The target is the hydrogenase transcriptional regulatory protein HupR1 from Gimesia chilikensis, or possibly one domain of it. The site covers the C-terminal helix of the chain shown, along with neighbouring strands and loops, and the binder is a 116-residue nanobody.

Target sequence: MNWLILLVDDDPLILKSIRGALRPLEQTGTQIWSCHSAKEAIQILEESPIDLIISDENMGEMKGTELLSWVSGHSPETRRIILTGDHSLSPLIDSHSPAGVDAYLTKPFKNQDVLSIVVWLMTN

Starting nanobody: QLQLVESGGGLVQAGGSLRLSCTASGSTLKMGWFRQGPGKEREFVAVISRSGRNAYYVDSVKGRFTISRDNAKNTLYLQMNSLKSEDTAVYYCAADRRGGVTVFYWGKGTRVTVSS

Nothing here has been tested at the bench: the structures and all effects on binding are computed predictions. Numbering runs sequentially along each chain, without an antibody scheme.

In the starting model, binder Lys30, Phe34, Val47, Ala94, Asp96 and Phe104 surround target Trp120. Binder Ser49 and Asn54 meet the target's terminal Asn124, and binder Glu41 forms a salt bridge with target Lys110. Each candidate is built on the parent sequence, meaning the best design so far, and compared with it. All swaps are in the binder.

Lys30→Ile decreases predicted affinity sharply. The lysine lies against target Trp120 and hydrogen-bonds to the backbone of target Trp120, Leu121 and Thr123, while the isoleucine candidate cannot be placed reliably. The end of a helix exposes carbonyl oxygens that welcome a hydrogen-bond donor, and a hydrocarbon side chain probably leaves them unsatisfied.

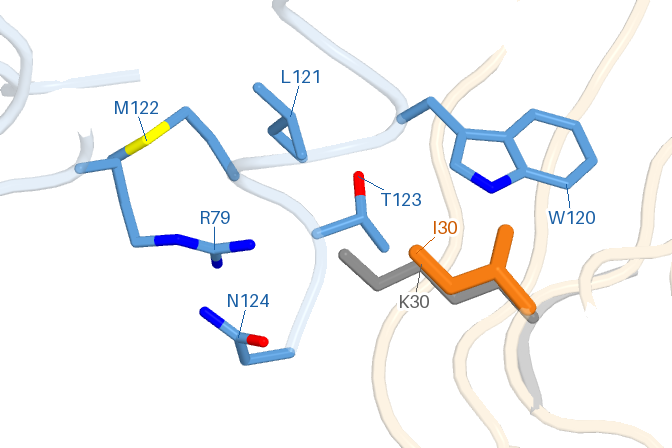
Lys30→Ile laid onto the parent's pose, with the old side chain in gray, the new one in orange, and target Arg79 and Trp120 through Asn124 in blue. The close-ups each come from a single predicted structure, whose polar contacts are dashed; some don't hold up in repeat predictions, and the text doesn't count them.

Val47→Thr scores far below the parent sequence. Valine rests against target Trp120 and Thr123, and with threonine no dependable binding mode emerges. The two side chains have nearly the same shape, so the likely problem is polarity: a hydroxyl replaces a methyl where it may shed water without finding a partner.

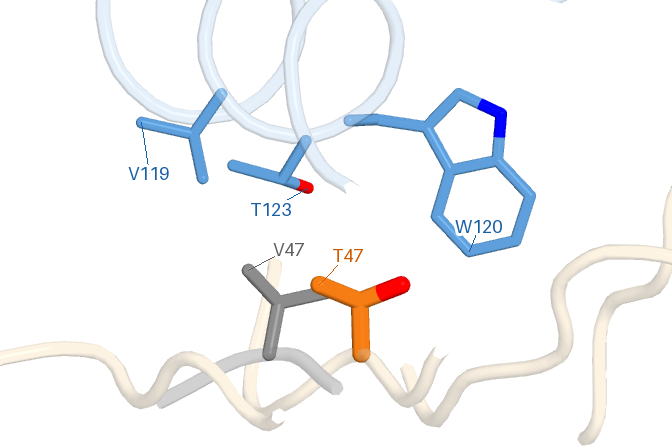
Val47→Thr beside target Val119, Trp120 and Thr123.

With Lys30→Arg, predicted affinity increases. Arginine keeps the hydrogen bonds to the backbone of target Trp120 and Leu121, trades the one to Thr123 for one to Asn124, and extends its packing from Trp120 to Leu121 and Thr123. Its broad guanidinium group seems to suit the helix end, even though target Arg79 remains close by with the same charge. Arg30 is carried forward.

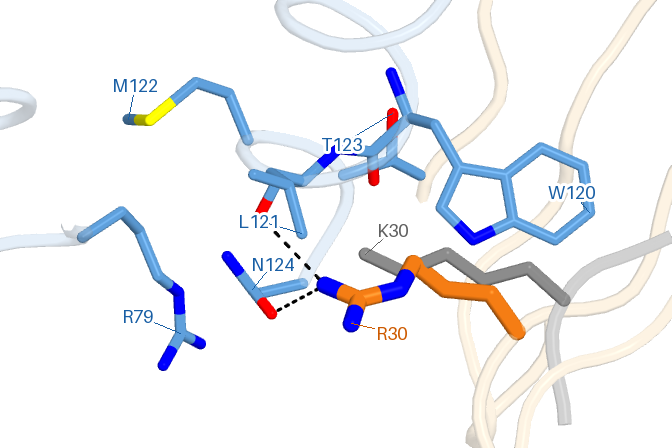
Lys30→Arg with target Arg79 and Trp120 through Asn124.

The Ser49→Thr candidate underperforms badly in silico. Either residue contacts target Thr123 and Asn124, but binder Arg30 and Asn54 both lose their hydrogen bonds to that asparagine. The extra methyl may nudge the target's tail out of position, and a new contact between binder Phe104 and target Ile93 evidently does not compensate.

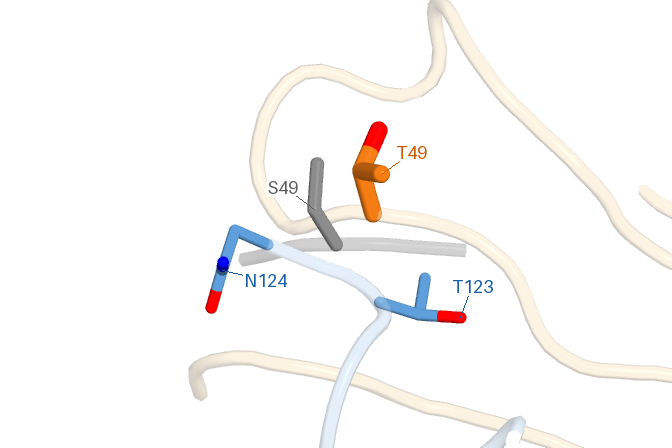
Ser49→Thr next to target Thr123 and Asn124.

Tyr56→His leaves predicted affinity about where it was. Tyrosine covers target Met1, Leu25 and Val119, whereas the smaller histidine gives up Leu25 and gains a hydrogen bond to target Thr123. The two changes plausibly cancel, and the parent keeps Tyr56.

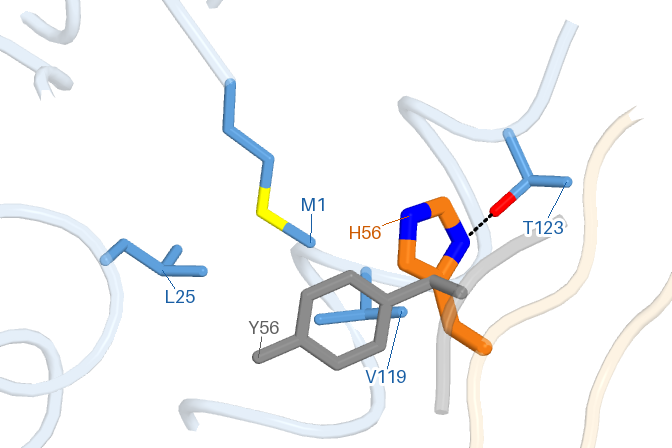
Tyr56→His among target Met1, Leu25, Val119 and Thr123.

Ala95→Trp scores below the parent. Both side chains only graze target Trp120, so the added bulk buys no real contact, and the nanobody shifts on the target. Making room for the indole may disturb binder Ala94 and Asp96 on either side, though the contacts do not establish that.

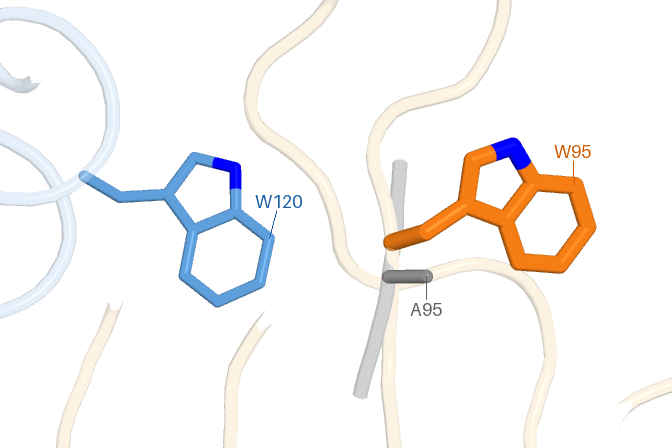
Ala95→Trp near target Trp120.

Pairing Arg30→Trp with Phe104→Trp brings a large decrease in predicted affinity. In the parent, the arginine hydrogen-bonds to the helix end and both residues touch target Trp120; the candidate has no trustworthy placement. Lost hydrogen bonds and crowding are both reasonable suspects, but this pair alone cannot separate them.

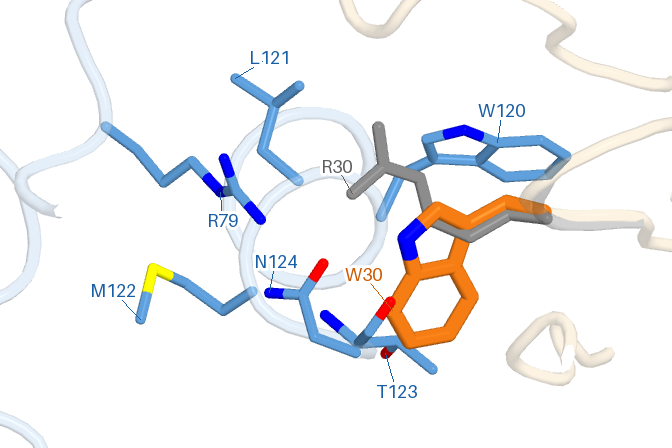
Arg30→Trp overlaid on the parent's pose, with target Arg79 and Trp120 through Asn124.

Asp96→Tyr falls far below the parent in silico. Aspartate both touches target Trp120 and hydrogen-bonds to it, and with tyrosine the modelled complex becomes uncertain. A short carboxylate is a good partner for an indole NH, and a long aromatic side chain probably cannot reproduce that geometry.

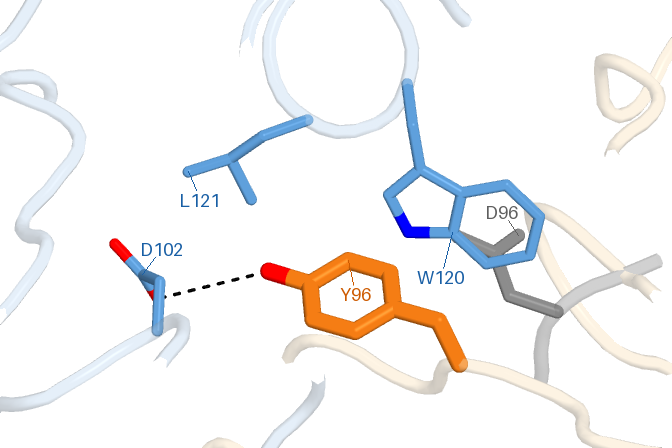
Asp96→Tyr with target Asp102, Trp120 and Leu121.

On its own, Phe104→Trp decreases predicted affinity steeply. Phenylalanine lies against target Trp120, while the larger ring yields no convincing arrangement, which suggests limited room. This swap would be enough to account for the earlier double-tryptophan result, so the separate effect of Arg30→Trp stays unknown.

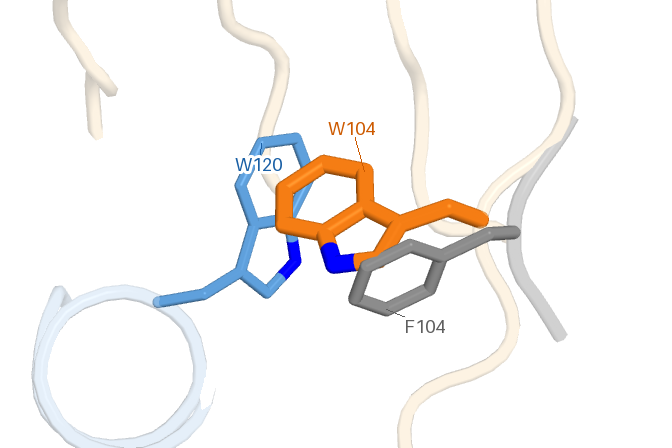
Phe104→Trp superimposed on the parent's pose beside target Trp120.

Phe104→Met scores level with the parent. Methionine preserves the contact with target Trp120 and also reaches target Leu92. An aromatic ring therefore appears optional here, provided the side chain is hydrophobic and can fit the space. Phe104 stays.

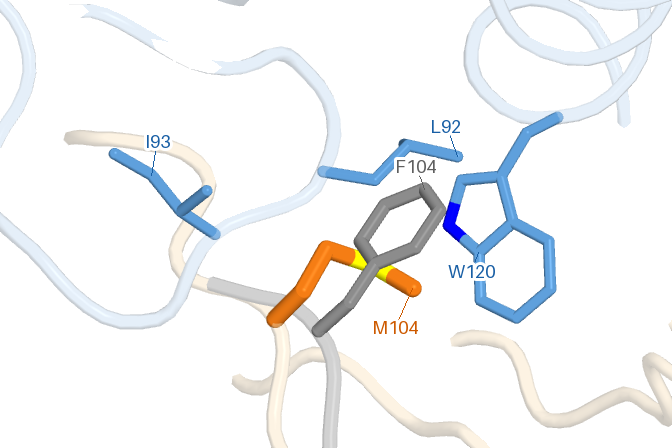
Phe104→Met with target Leu92, Ile93 and Trp120.

A candidate carrying Gly32→Gln and Phe104→Arg underperforms by a wide margin in silico. The parent's glycine just brushes target Trp120 and its phenylalanine sits against that ring, but the new sequence finds no reliable position. Both swaps put long polar side chains near a largely nonpolar surface, and either could be responsible.

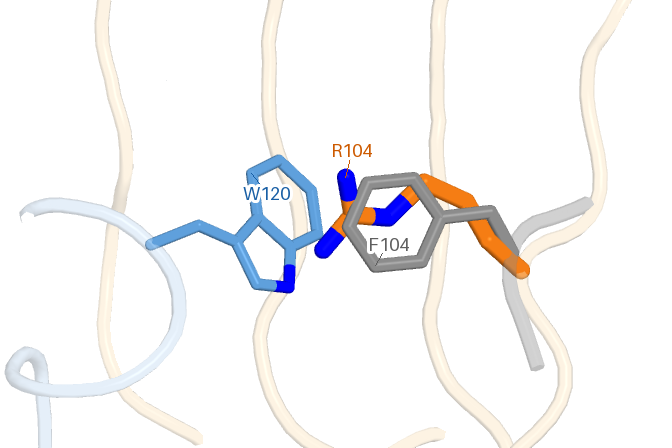
Phe104→Arg laid onto the parent's pose next to target Trp120.

Predicted affinity decreases greatly with Arg30→Met plus Tyr56→Ile, and the binding geometry is left unresolved. Methionine cannot supply arginine's hydrogen bonds to the helix end, and isoleucine may not span target Met1, Leu25 and Val119 as tyrosine does. Neither swap is isolated, so the loss belongs to the pair.

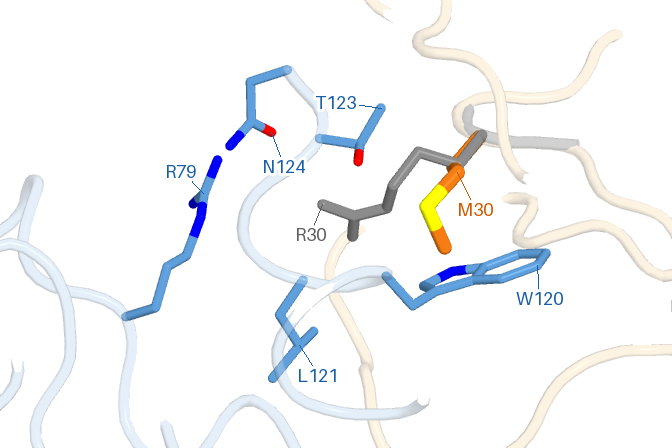
Arg30→Met on the parent's pose, with target Arg79, Trp120, Leu121, Thr123 and Asn124.

Asn54→Ser makes little difference to predicted affinity. Asparagine hydrogen-bonds to the backbone of target Asn124, whereas serine only skims Thr123 and Asn124, and binder Arg30 loses its bond to Asn124 as well. These same bonds disappear with Ser49→Thr, so their loss alone is unlikely to explain that candidate's large drop. The parent retains Asn54.

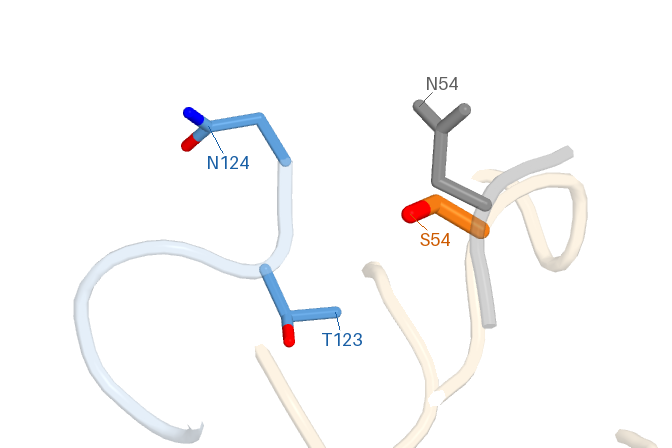
Asn54→Ser beside target Thr123 and Asn124.

Leu29→Gly together with Ala55→Thr outperforms the parent in silico. Position 29 has no consistent target contact before or after, and position 55 goes from none to a glancing touch on target Thr123. Elsewhere, binder Phe34 picks up packing against target Ser116, while binder Arg30 loses its packing against Thr123. These small changes do not clearly explain the gain, which might reflect how the binder's loops settle. Both swaps are carried forward, with no way to credit either alone.

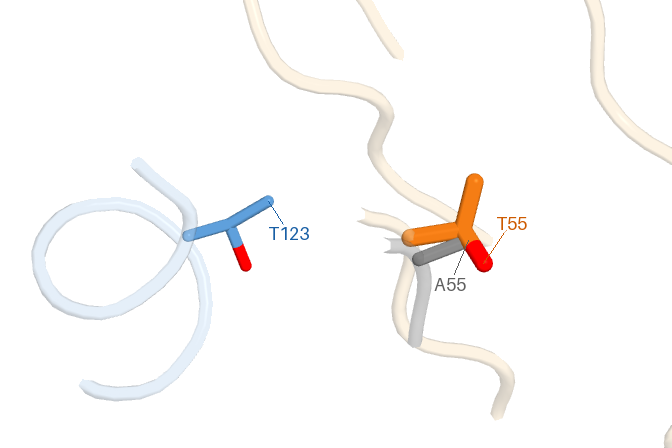
Ala55→Thr near target Thr123.

Gly32→Asp scores far below this new parent. Glycine makes only the lightest contact with target Trp120, and with aspartate the complex cannot be modelled with confidence. Having no side chain may be what leaves room for the target's indole, a reading that also fits the earlier candidate containing Gly32→Gln.

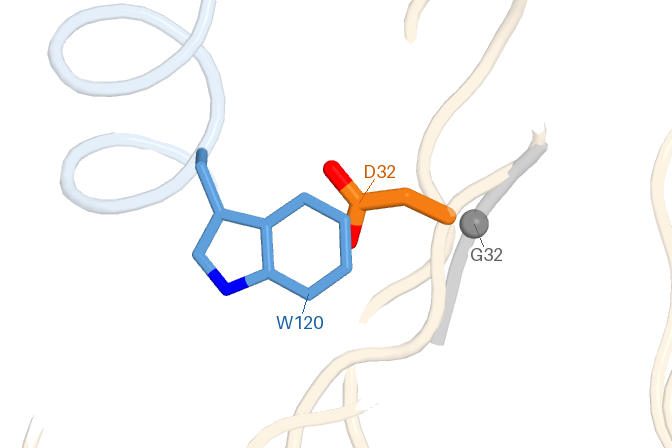
Gly32→Asp overlaid on the parent's pose beside target Trp120.

Combining Arg30→Met and Val47→Arg decreases predicted affinity heavily. The parent has arginine bonded to the helix end and valine against target Trp120 and Thr123, while the candidate has no well-defined bound position. It removes donors from a polar spot and adds a bulky charge to a snug nonpolar one, and either or both may matter.

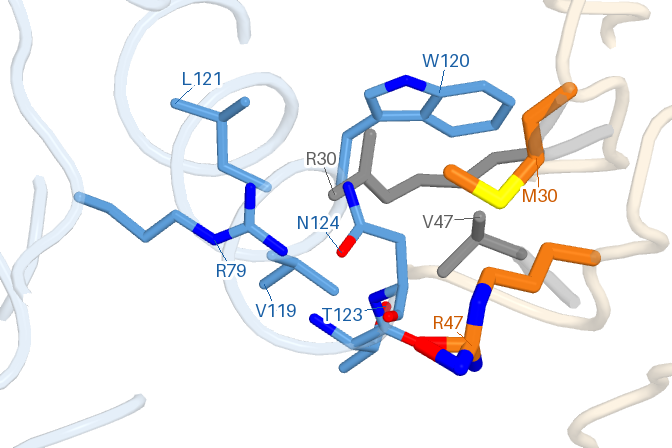
Arg30→Met and Val47→Arg with target Arg79, Val119, Trp120, Leu121, Thr123 and Asn124.

Thr102→Val increases predicted affinity. The backbone-to-backbone hydrogen bond with target Asp102 survives, and although threonine's side-chain bond to that backbone goes, valine gains packing against target Ala103 and Ile117. Covering this hydrophobic patch seems to be worth more than the hydroxyl's bond. Val102 joins the parent sequence.

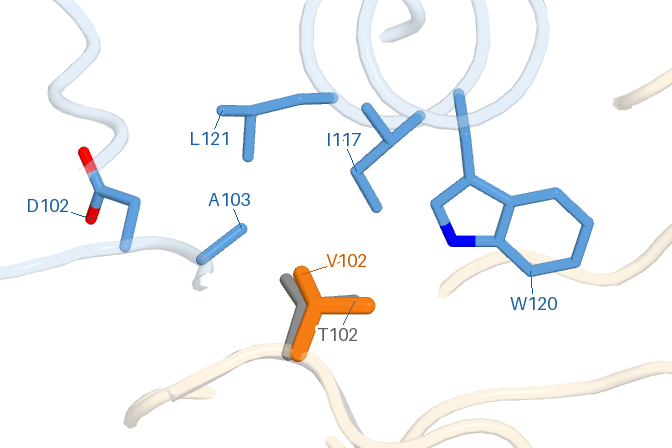
Thr102→Val with target Asp102, Ala103, Ile117, Trp120 and Leu121.

Ser49→Asp with Ala94→Pro underperforms severely in silico. Position 49 still contacts target Thr123 and Asn124, and position 94 still contacts target Trp120, so the contacts offer no explanation. Aspartate might be repelled by the target's terminal carboxylate, or proline might distort the binder's strand, but both ideas are conjecture.

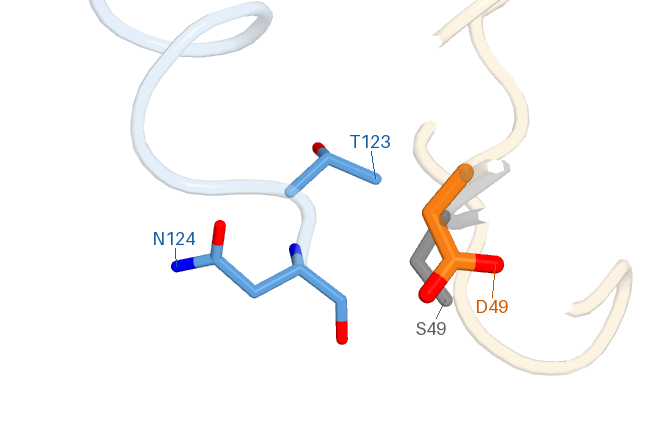
Ser49→Asp next to target Thr123 and Asn124.

The best design overall carries Leu29→Gly, Lys30→Arg, Ala55→Thr and Thr102→Val. It scores far above the starting nanobody, and its interface is predicted with confidence.

Final nanobody: QLQLVESGGGLVQAGGSLRLSCTASGSTGRMGWFRQGPGKEREFVAVISRSGRNTYYVDSVKGRFTISRDNAKNTLYLQMNSLKSEDTAVYYCAADRRGGVVVFYWGKGTRVTVSS

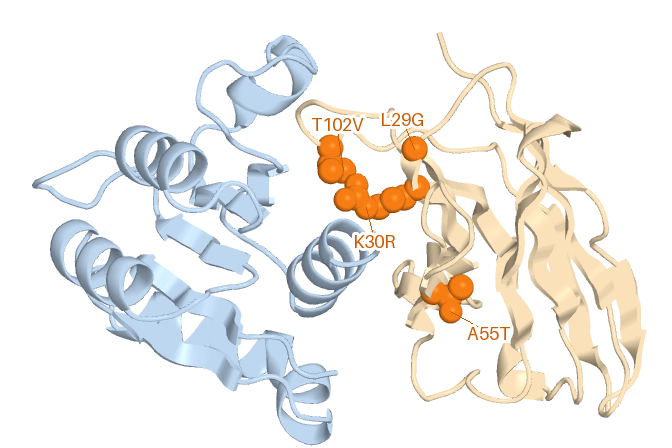
The whole final complex, with the target in pale blue, the binder in pale orange and the side chains that differ from the start as orange spheres.

The predictions favor a binder that fits closely around target Trp120, using Phe34, Val47, Ala94 and Phe104 for nonpolar contact and Asp96 for a hydrogen bond. Binder position 104 also accepts methionine, and position 32 appears best left as glycine. At the helix end, they favor a long hydrogen-bond donor at binder position 30, with arginine ahead of lysine, and a small serine at 49. Binder position 102 does better with valine than threonine against target Ala103 and Ile117, and binder Gly29 and Thr55 are favored as a pair.

The rim looks more forgiving, since the binder tolerates serine at 54 and histidine at 56. Binder Glu41, Glu43 and Phe44 extend the interface over target Lys110, Gln112, Ser116 and Val119, though no candidate tests them. What the predictions disfavor is extra bulk or polarity around target Trp120 (binder positions 32, 47, 95, 96 and 104), a larger side chain at binder position 49, and a hydrophobic replacement for the donor at binder position 30.